Reshaping a nanobody against a SapC family protein

The surface covered by this nanobody was a patch of strands, loops and a short stretch of helix on a SapC family protein from Pseudomonadota. All structures were computed, and so was every judgment of whether a mutation raised, lowered or preserved binding; nothing was measured.

The target: MDIKPPYAYQEIVPLTRQHRVVLPEGRKLPLVFRDLTALPLSFTEFAVACRDYPIAFIGAGNNGHFVAMAVLGLENQQNLFVAPDGGWDAAVYLPAYVRRYPFCMTRVTVDGREQAERVACVEQRALSDKGEALYDARGESLPAWDERRKLLFEYETDLQRSEEMCGELAQLQLLETFTMQAVPNQGTPVAMTGMYRVAEEKLAALAPEKLKELAQKGILARVYAHLISLANFGRLLDRRAALAKPAEAATRKPKK

The starting nanobody: QVQLVESGGGLVQPGGSLRLSCAASRSLLNVLFVGWYRQAPGKERESVASHTLFRSPDYADSVKGRFTISRDNAKNTVYLQMNSLKPEDTAVYYCTTRPLFSEEDSWGQGTQVTVSS

Predicted complex (target, then binder):
């Protein structure tokens, strides 16, 4: 029986009633989260996330699948929302992918075959005798676990809705490539490719019945949240510039 | 550009097992997908297994249940566990990746797998 950890997790084990878990303090996370450049957004997260993050569709592999992702950085291993101490910026929405840590839902692989059943798991390094209990002595779940469990199940379902939306957008040929390129006055030029957006011209050309269907499924609302979110690339450039200013000021010598 | 080096190929009897390794020169943390392709003599290169970020692994029908793709991000290595090997699995196996926010795939030079008595 094999259990594969999600992106940014190291090793996971099936959660038991006897486990005690060290939960993140506020928004402080393991330092590996500083190296995440993107993360998947679930369907209902688009509305709140679009205010803070660029949301882009990223095409994958030889299968032509797309994933909706929040963009966290402008280059590999960059997360412009996480401080050096691992704290996620308090002024922005904290994505559900991060809020569920150290818990996850995953499928089990038996003899090389992935099973349909999903199992609640926890990152092994979060287990400790000094951690919080998830169940009381009577075997009833405690509030901290109830909240996390609800988040896990809701996020999992919502990710499936996001995947279905991406498939429908692709089938309708609504996704087009775009490139983020910027040459700032100071700092490293930005070149990001392999991203997709909804083509508004193609969206407007859809048959009225298809547009109504997309609206009724809630997809149209997510499309416009995604489009609005693209202006946040400018805010990512501002965040990178702000980091360079402190580092540049600290290392610059007075007067040449 | 990521450099990829495959290893672990060789000669094996039908029903045997091999584990292929693909060492990457840079971190695989923010790689959009990792994959294994194979090419038998006189045939087109075909996908064997792929793992796109944030999705379940995908497999060719001919290898489902026998092959497993995995990766160890701490070691920057991708694996292909091949069990119950058949003569039809004889091919050169290639590792590939695509970084996030890139349209360029990186490919290894390949490793030969031969399944024969």
């Amino acid at each position: 029986m094999d259990i594969k950890p999600p992106y940014a997790y190291q090793e996971i084990v099936p959660l038991t009633r006897q486990h005690r878990v060290v939960l993140p303090e506020g928004r402080k996370l393991p330092l590996v989260f500083r190296d995440l450049t993107a993360l998947p957004l679930s369907f209902t997260e688009f509305a709140v996330a679009c205010r803070d993050y660029p949301i882009a569709f990223i095409g994958a592999g030889n299968n032509g699948h797309f994933v909706a992702m929040a963009v966290l950085g402008l280059e590999n291993q960059q997360n412009l929302f996480v401080a050096p101490d691992g704290g996620w910026d308090a002024a922005v929405y904290l994505p559900a992918y991060v809020r569920r840590y150290p818990f996850c839902m995953t499928r089990v692989t038996v003899d090389g075959r992935e099973q349909a059943e999903r199992v609640a798991c926890v990152e092994q390094r979060a287990l400790s005798d000094k951690g919080e209990a998830l169940y009381d002595a009577r075997g009833e779940s405690l509030p901290a676990w109830d909240e996390r469990r609800k988040l896990l199940f809701e996020y999992e379902t919502d990710l499936q809705r996001s995947e279905e939306m991406c498939g429908e957008l692709a089938q309708l040929q609504l996704l087009e490539t775009f490139t983020m390129q910027a040459v700032p006055n100071q700092g490293t030029p930005v070149a990001m490719t392999g991203m997709y957006r909804v083509a508004e011209e193609k969206l407007a050309a859809l048959a009225p019945e298809k547009l109504k269907e997309l609206a009724q499924k809630g997809i149209l609302a997510r499309v416009y949240a995604h489009l609005i979110s693209l202006a946040n690339f400018g805010r990512l450039l501002d965040r990178r510039a702000a980091l360079a200013k402190p580092a540049e000021a600290a290392t610059r010598k007075p007067k040449k | 550009q990521v450099q990829l080096v495959e290893s672990g190929g060789g000669l094996v009897q039908p029903g045997g097992s091999l584990r292929l390794s693909c060492a990457a020169s840079r971190s695989l943390l923010n790689v959009l997908f990792v994959g294994w392709y194979r090419q038998a003599p006189g045939k087109e290169r075909e996908s064997v297994a792929s793992h796109t970020l944030f999705r379940s692994p995908d497999y060719a029908d001919s290898v489902k249940g026998r092959f497993t793709i995995s990766r160890d991000n701490a070691k920057n290595t991708v694996y292909l566990q091949m069990n119950s090997l058949k003569p039809e699995d004889t091919a050169v196996y290639y590792c590939t990746t695509r970084p996030l926010f890139s349209e360029e795939d990186s490919w290894g030079q390949g490793t030969q797998v031969t399944v024969s008595s």

Numbering ran sequentially along each chain, without an antibody scheme. Each round began from the working design, the best found up to that point.

1. We began with F to S at position 33 in CDR1 and F to N at position 101 in CDR3. F33 had touched target G61, while F101 lay among target T37, A38, I58, V71, M192 and M195. When binding was evaluated, the pair was predicted to hurt it badly. No reliable pose emerged. Small polar side chains probably could not replace a ring in that largely greasy pocket, though either mutation could have contributed.

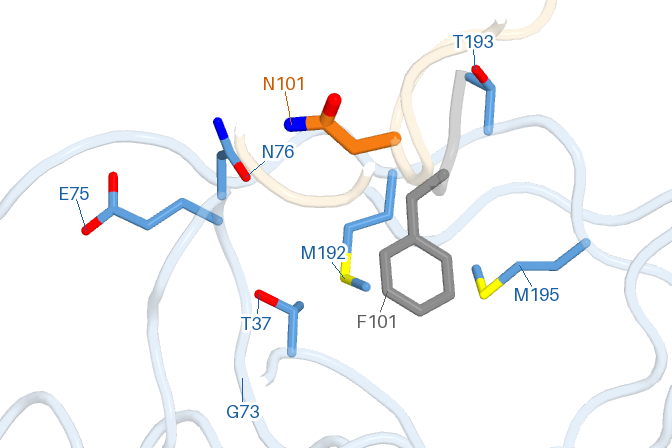
F to N at position 101, laid onto the earlier pose near target T37, M192 and M195, with the old side chain gray, the new one orange and target residues blue. Each close-up shows one of several predicted models, with close polar atoms joined by dashes; some don't hold up in repeat predictions, and the text doesn't count them.

2. Next came F to T at position 101, the pocket residue, and E to N at position 103, which had rested on target T193 and G194. The modelled interface was plausibly far less stable, and the binder could not be placed with confidence. Threonine was likely too small for the pocket, although its effect was not tested alone.

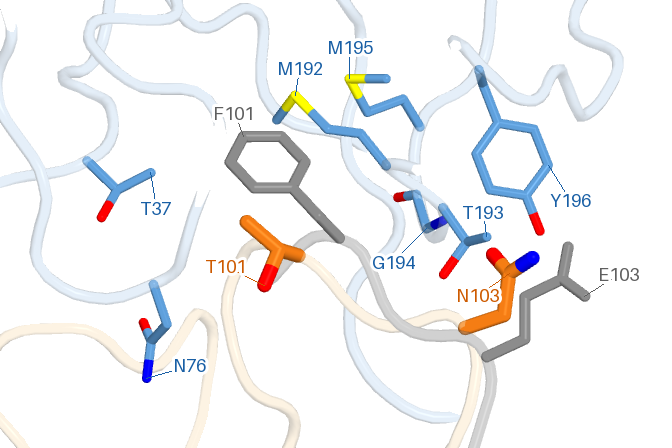
F to T at position 101 and E to N at position 103, near target T37, M192, T193 and G194.

3. This round paired F to L at position 101 with S to Y at position 102. Both old residues had made backbone hydrogen bonds with target T193, beside the pocket. In this variant the predicted interaction was greatly weakened, with no dependable pose. Leucine kept the greasiness but lacked the flat ring, which may have mattered; the bulky tyrosine was another suspect.

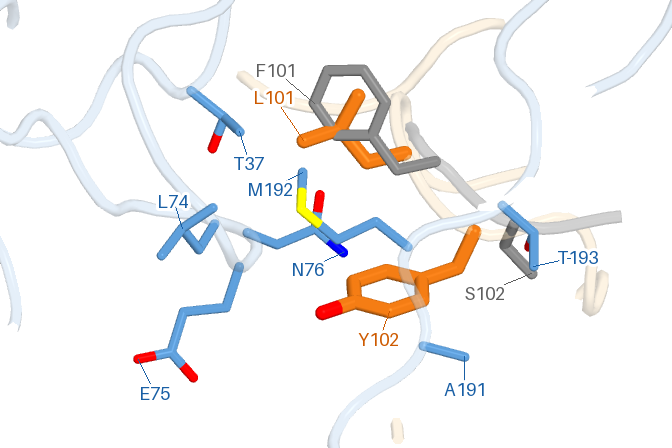
F to L at position 101 and S to Y at position 102, near target T37, M192 and T193.

4. In CDR2 we had T to R at position 52 and R to F at position 55. T52 had only grazed target A60 and G61; R55 had lain on target H65 and V67 and formed a salt bridge with E163. Adding the pair was expected to make binding tighter, and this became the working design. R52 hydrogen-bonded to the backbone of target A60, and F55 spread over target G59, A60, H65, F66 and V67. Together these gains apparently outweighed the lost salt bridge and small losses in the other loops.

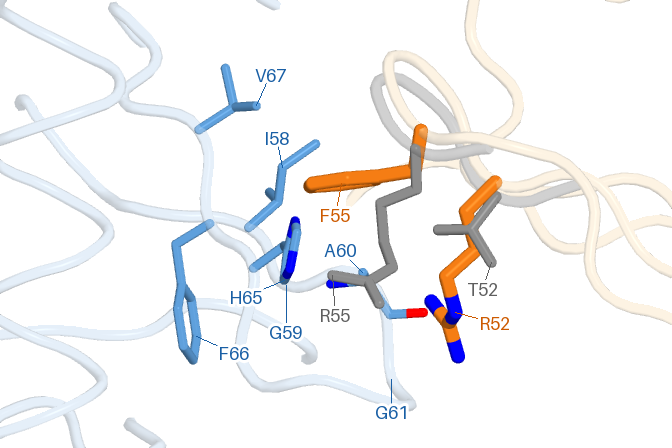
R to F at position 55 and T to R at position 52, with the old binder laid onto the new pose near target A60, H65, F66 and V67.

5. We tried L to I at position 29 in CDR1 with F to E at position 55. L29 had touched target Y7, A8, V32, D35 and L36, and F55 had covered the patch from target G59 to V67. Binding held about steady in the model, so the working design stayed. I29 kept only target A8 and E55 only target A60, while binder P99 reached target N76. The contacts did not explain why so much lost packing cost so little.

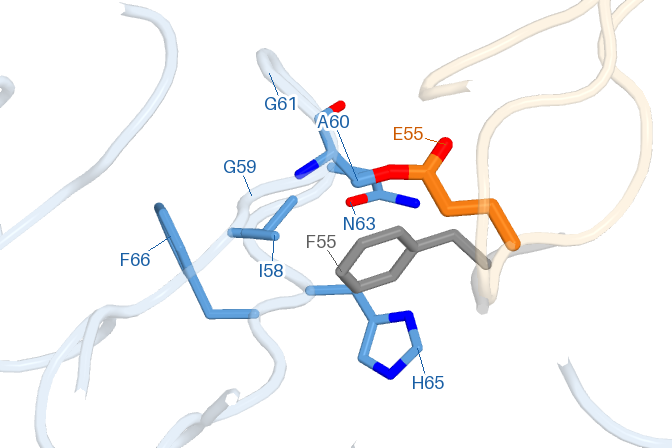
F to E at position 55, near target A60, H65 and F66.

6. Then came R to K at position 52, where arginine had hydrogen-bonded to the backbone of target A60. This mutation was predicted to hurt binding and was dropped. Lysine still lay against A60 but made no hydrogen bond. With the charge unchanged, the likely difference was the reach and geometry of arginine's guanidinium group.

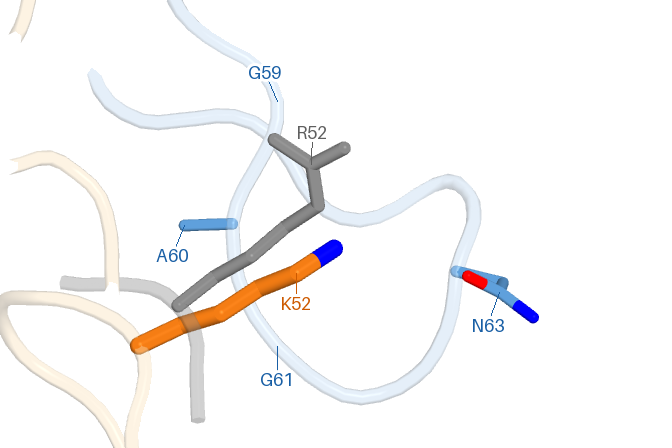
R to K at position 52, near target G59, A60 and G61.

7. Here L to M at position 29 accompanied F to L at position 101, changing the residues against target V32 and L36 and in the M192 pocket. The computed interface was plausibly much less stable, and no trustworthy pose was found. Leucine at 101 had now fared this way with different partners, pointing toward the missing ring without isolating it.

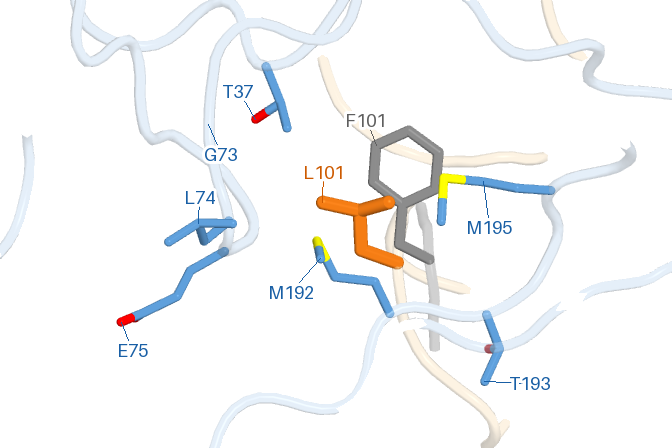
F to L at position 101, near target T37, M192 and M195.

8. The mutations were S to Q at position 27, which had brushed target Q77, and F to W at position 55, which had covered target A60, H65 and their neighbours. The predicted interaction was roughly preserved, and neither was kept. W55 retained most of the packing and hydrogen-bonded to target H65, while Q27 made only glancing contacts. Binder R26 and N73 gained contacts, but L29 lost its backbone bond to target Y7, so the changes may have cancelled.

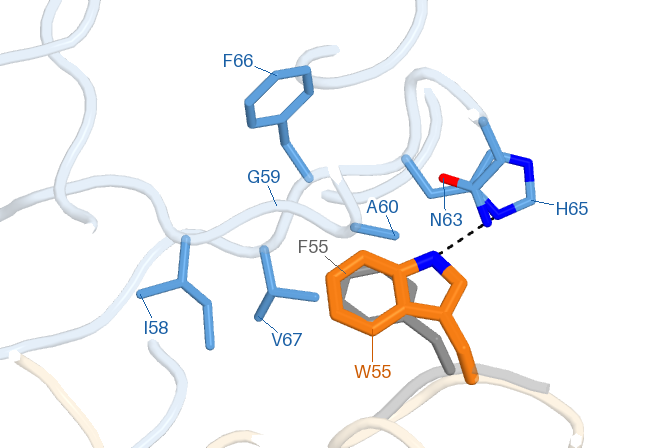
F to W at position 55, near target A60, H65, F66 and V67.

9. In CDR1 came R to L at position 26 and S to K at position 27, both previously just within reach of target Q77. The pair was expected to make binding much weaker. K27 formed a salt bridge with target D35, and L26 found no lasting partner. Meanwhile binder L29 slipped off target V32 and F101 off target A38, suggesting that the loops had been disturbed.

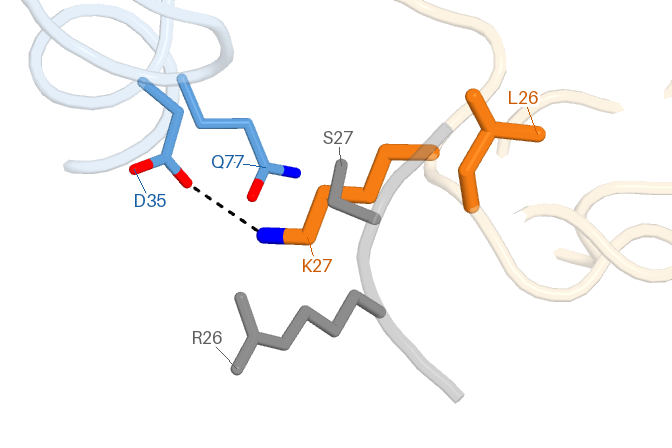
S to K at position 27 and R to L at position 26, near target D35 and Q77.

10. We tried L to Y at position 29, which had lain against target Y7 and the helix, with P to K at position 99 in CDR3, which had no steady partner. Modelled binding dropped sharply. Y29 kept the backbone bond to target Y7 but packed only against V32, and K99 touched target N76. Binder R52 and E103 lost their hydrogen bonds to target A60 and T193. Crowding by tyrosine or a looser CDR3 without proline could have been responsible.

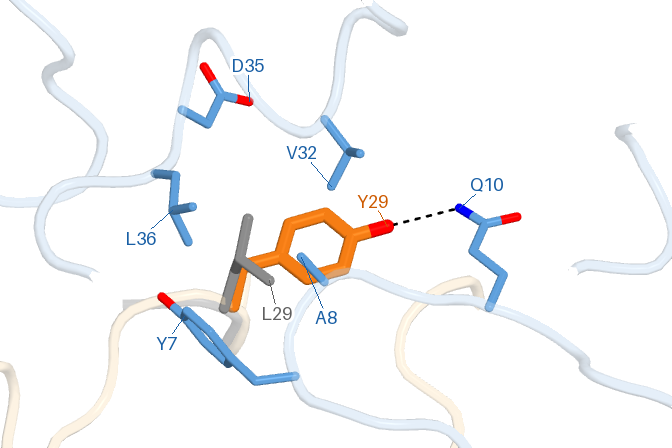
L to Y at position 29, near target Y7, V32, D35 and L36.

11. Next was N to T at position 30 in CDR1. The asparagine had hydrogen-bonded to target Y7 and T37 and to the backbone of D35 and T37. The mutation was predicted to hurt binding severely. T30 merely leaned on target Y7, and neighbouring binder L29 lost contacts too. A short, branched side chain apparently could not reproduce the amide's network, and scattered gains elsewhere did not compensate.

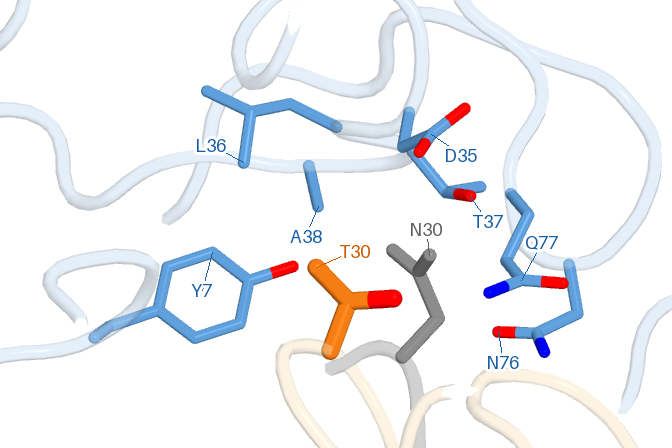
N to T at position 30, near target Y7, D35 and T37.

12. This round combined N to G at position 30 with R to S at position 52, which had hydrogen-bonded to target T37 and A60 respectively. The predicted interface was plausibly far less stable. The pose shifted, leaving G30 skimming target Y7 and N76, and S52 in a backbone hydrogen bond with target K4. Losing both polar anchors probably let the binder slide.

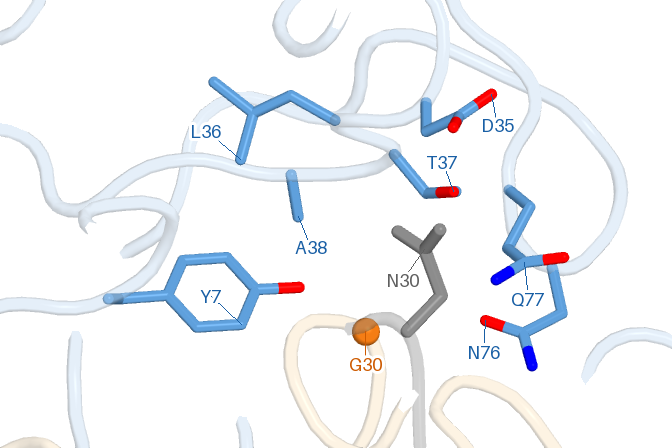
N to G at position 30, near target Y7, D35 and T37.

13. We then had L to N at position 29, where leucine had packed against target V32 and L36, and P to E at position 57, a CDR2 site without a steady contact. The computed interaction was strengthened, and the variant became the working design. E57 formed a salt bridge with target K4. N29 made only faint contacts, and binder N30 lost its bond to target Y7. The new charge pair was the likelier source of the gain, though it was never tested alone.

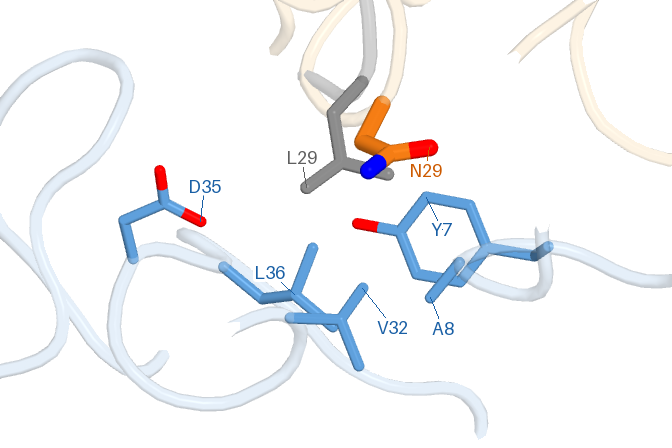
L to N at position 29, near target Y7, V32 and L36.

14. The mutations were L to I at position 32 in CDR1, which had grazed target I58, and L to A at position 53 in CDR2, which had packed against target Y7. They were expected to leave binding about the same, and were not kept. I32 settled against target I58 while A53 nearly lost target Y7, plausibly an even trade amid several small rearrangements.

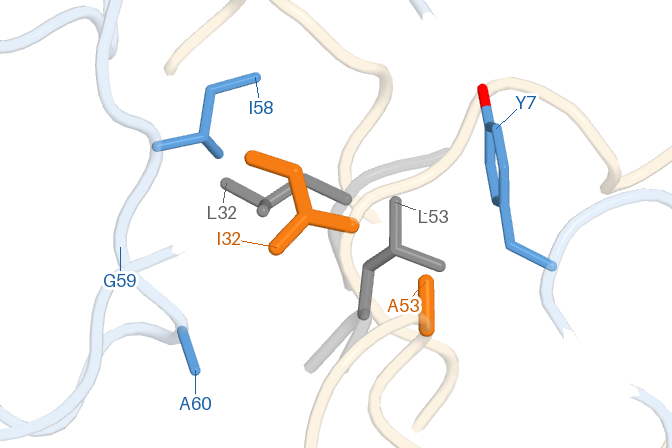
L to I at position 32 and L to A at position 53, near target Y7 and I58.

15. We tried L to Y at position 32, where leucine had scarcely reached target I58. Binding rose in the model, and the mutation was carried forward. Y32 packed against I58 and hydrogen-bonded to the backbone of target G59. Binder F55 also reached I58, although F54 let go of target V67. Tyrosine seemed to suit this strand by offering both a ring for packing and a hydroxyl for the backbone.

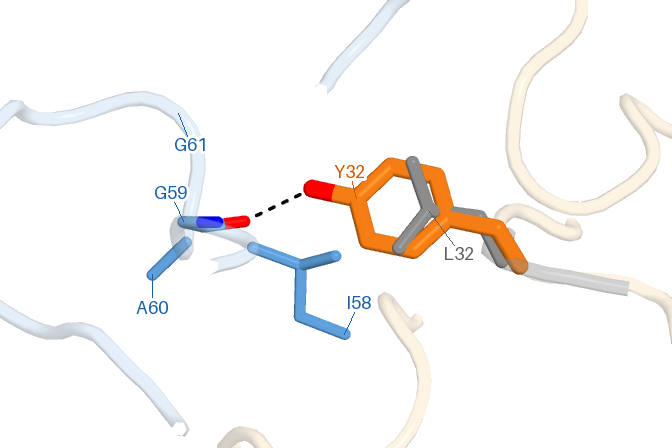
L to Y at position 32, near target I58, G59 and A60.

The best design overall carried N29, Y32, R52, F55 and E57 as its changes. It was predicted to bind far better than the start, with a confidently modelled interface.

Its sequence: QVQLVESGGGLVQPGGSLRLSCAASRSLNNVYFVGWYRQAPGKERESVASHRLFFSEDYADSVKGRFTISRDNAKNTVYLQMNSLKPEDTAVYYCTTRPLFSEEDSWGQGTQVTVSS

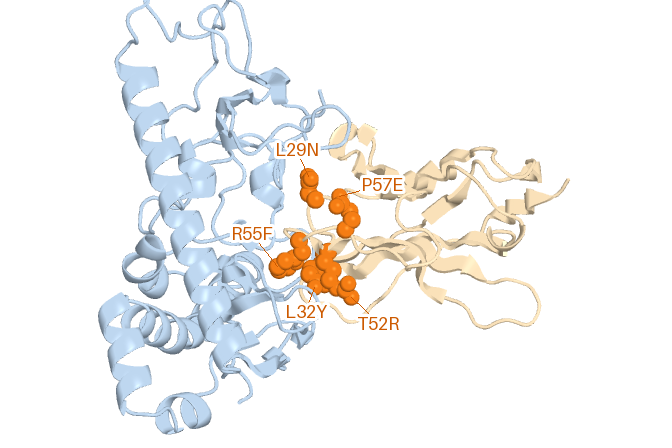
The whole final complex, with the target pale blue, the binder pale orange and side chains that differ from the start as orange spheres.

So what did this target want? The predictions favored phenylalanine at binder position 101, in the pocket by target V71, M192 and M195, although every replacement came with another mutation. They favored asparagine at 30 for hydrogen bonds to target D35 and T37, and tyrosine at 32 against target I58 and G59. Arginine beat lysine at 52, even though its bond to target A60 was absent from the final model. Glutamate at 57 appeared to suit target K4. Binder F54, never varied, packed against target Y7, P40, I58 and M69. Phenylalanine at 55 covered a broad patch, but that position and 29 tolerated quite different side chains.

The predictions argued against shrinking binder 101 or 30, and against the paired changes at 26 and 27 or at 29 and 99. A new salt bridge or hydrogen bond was no guarantee of better predicted binding when established contacts were lost along the way.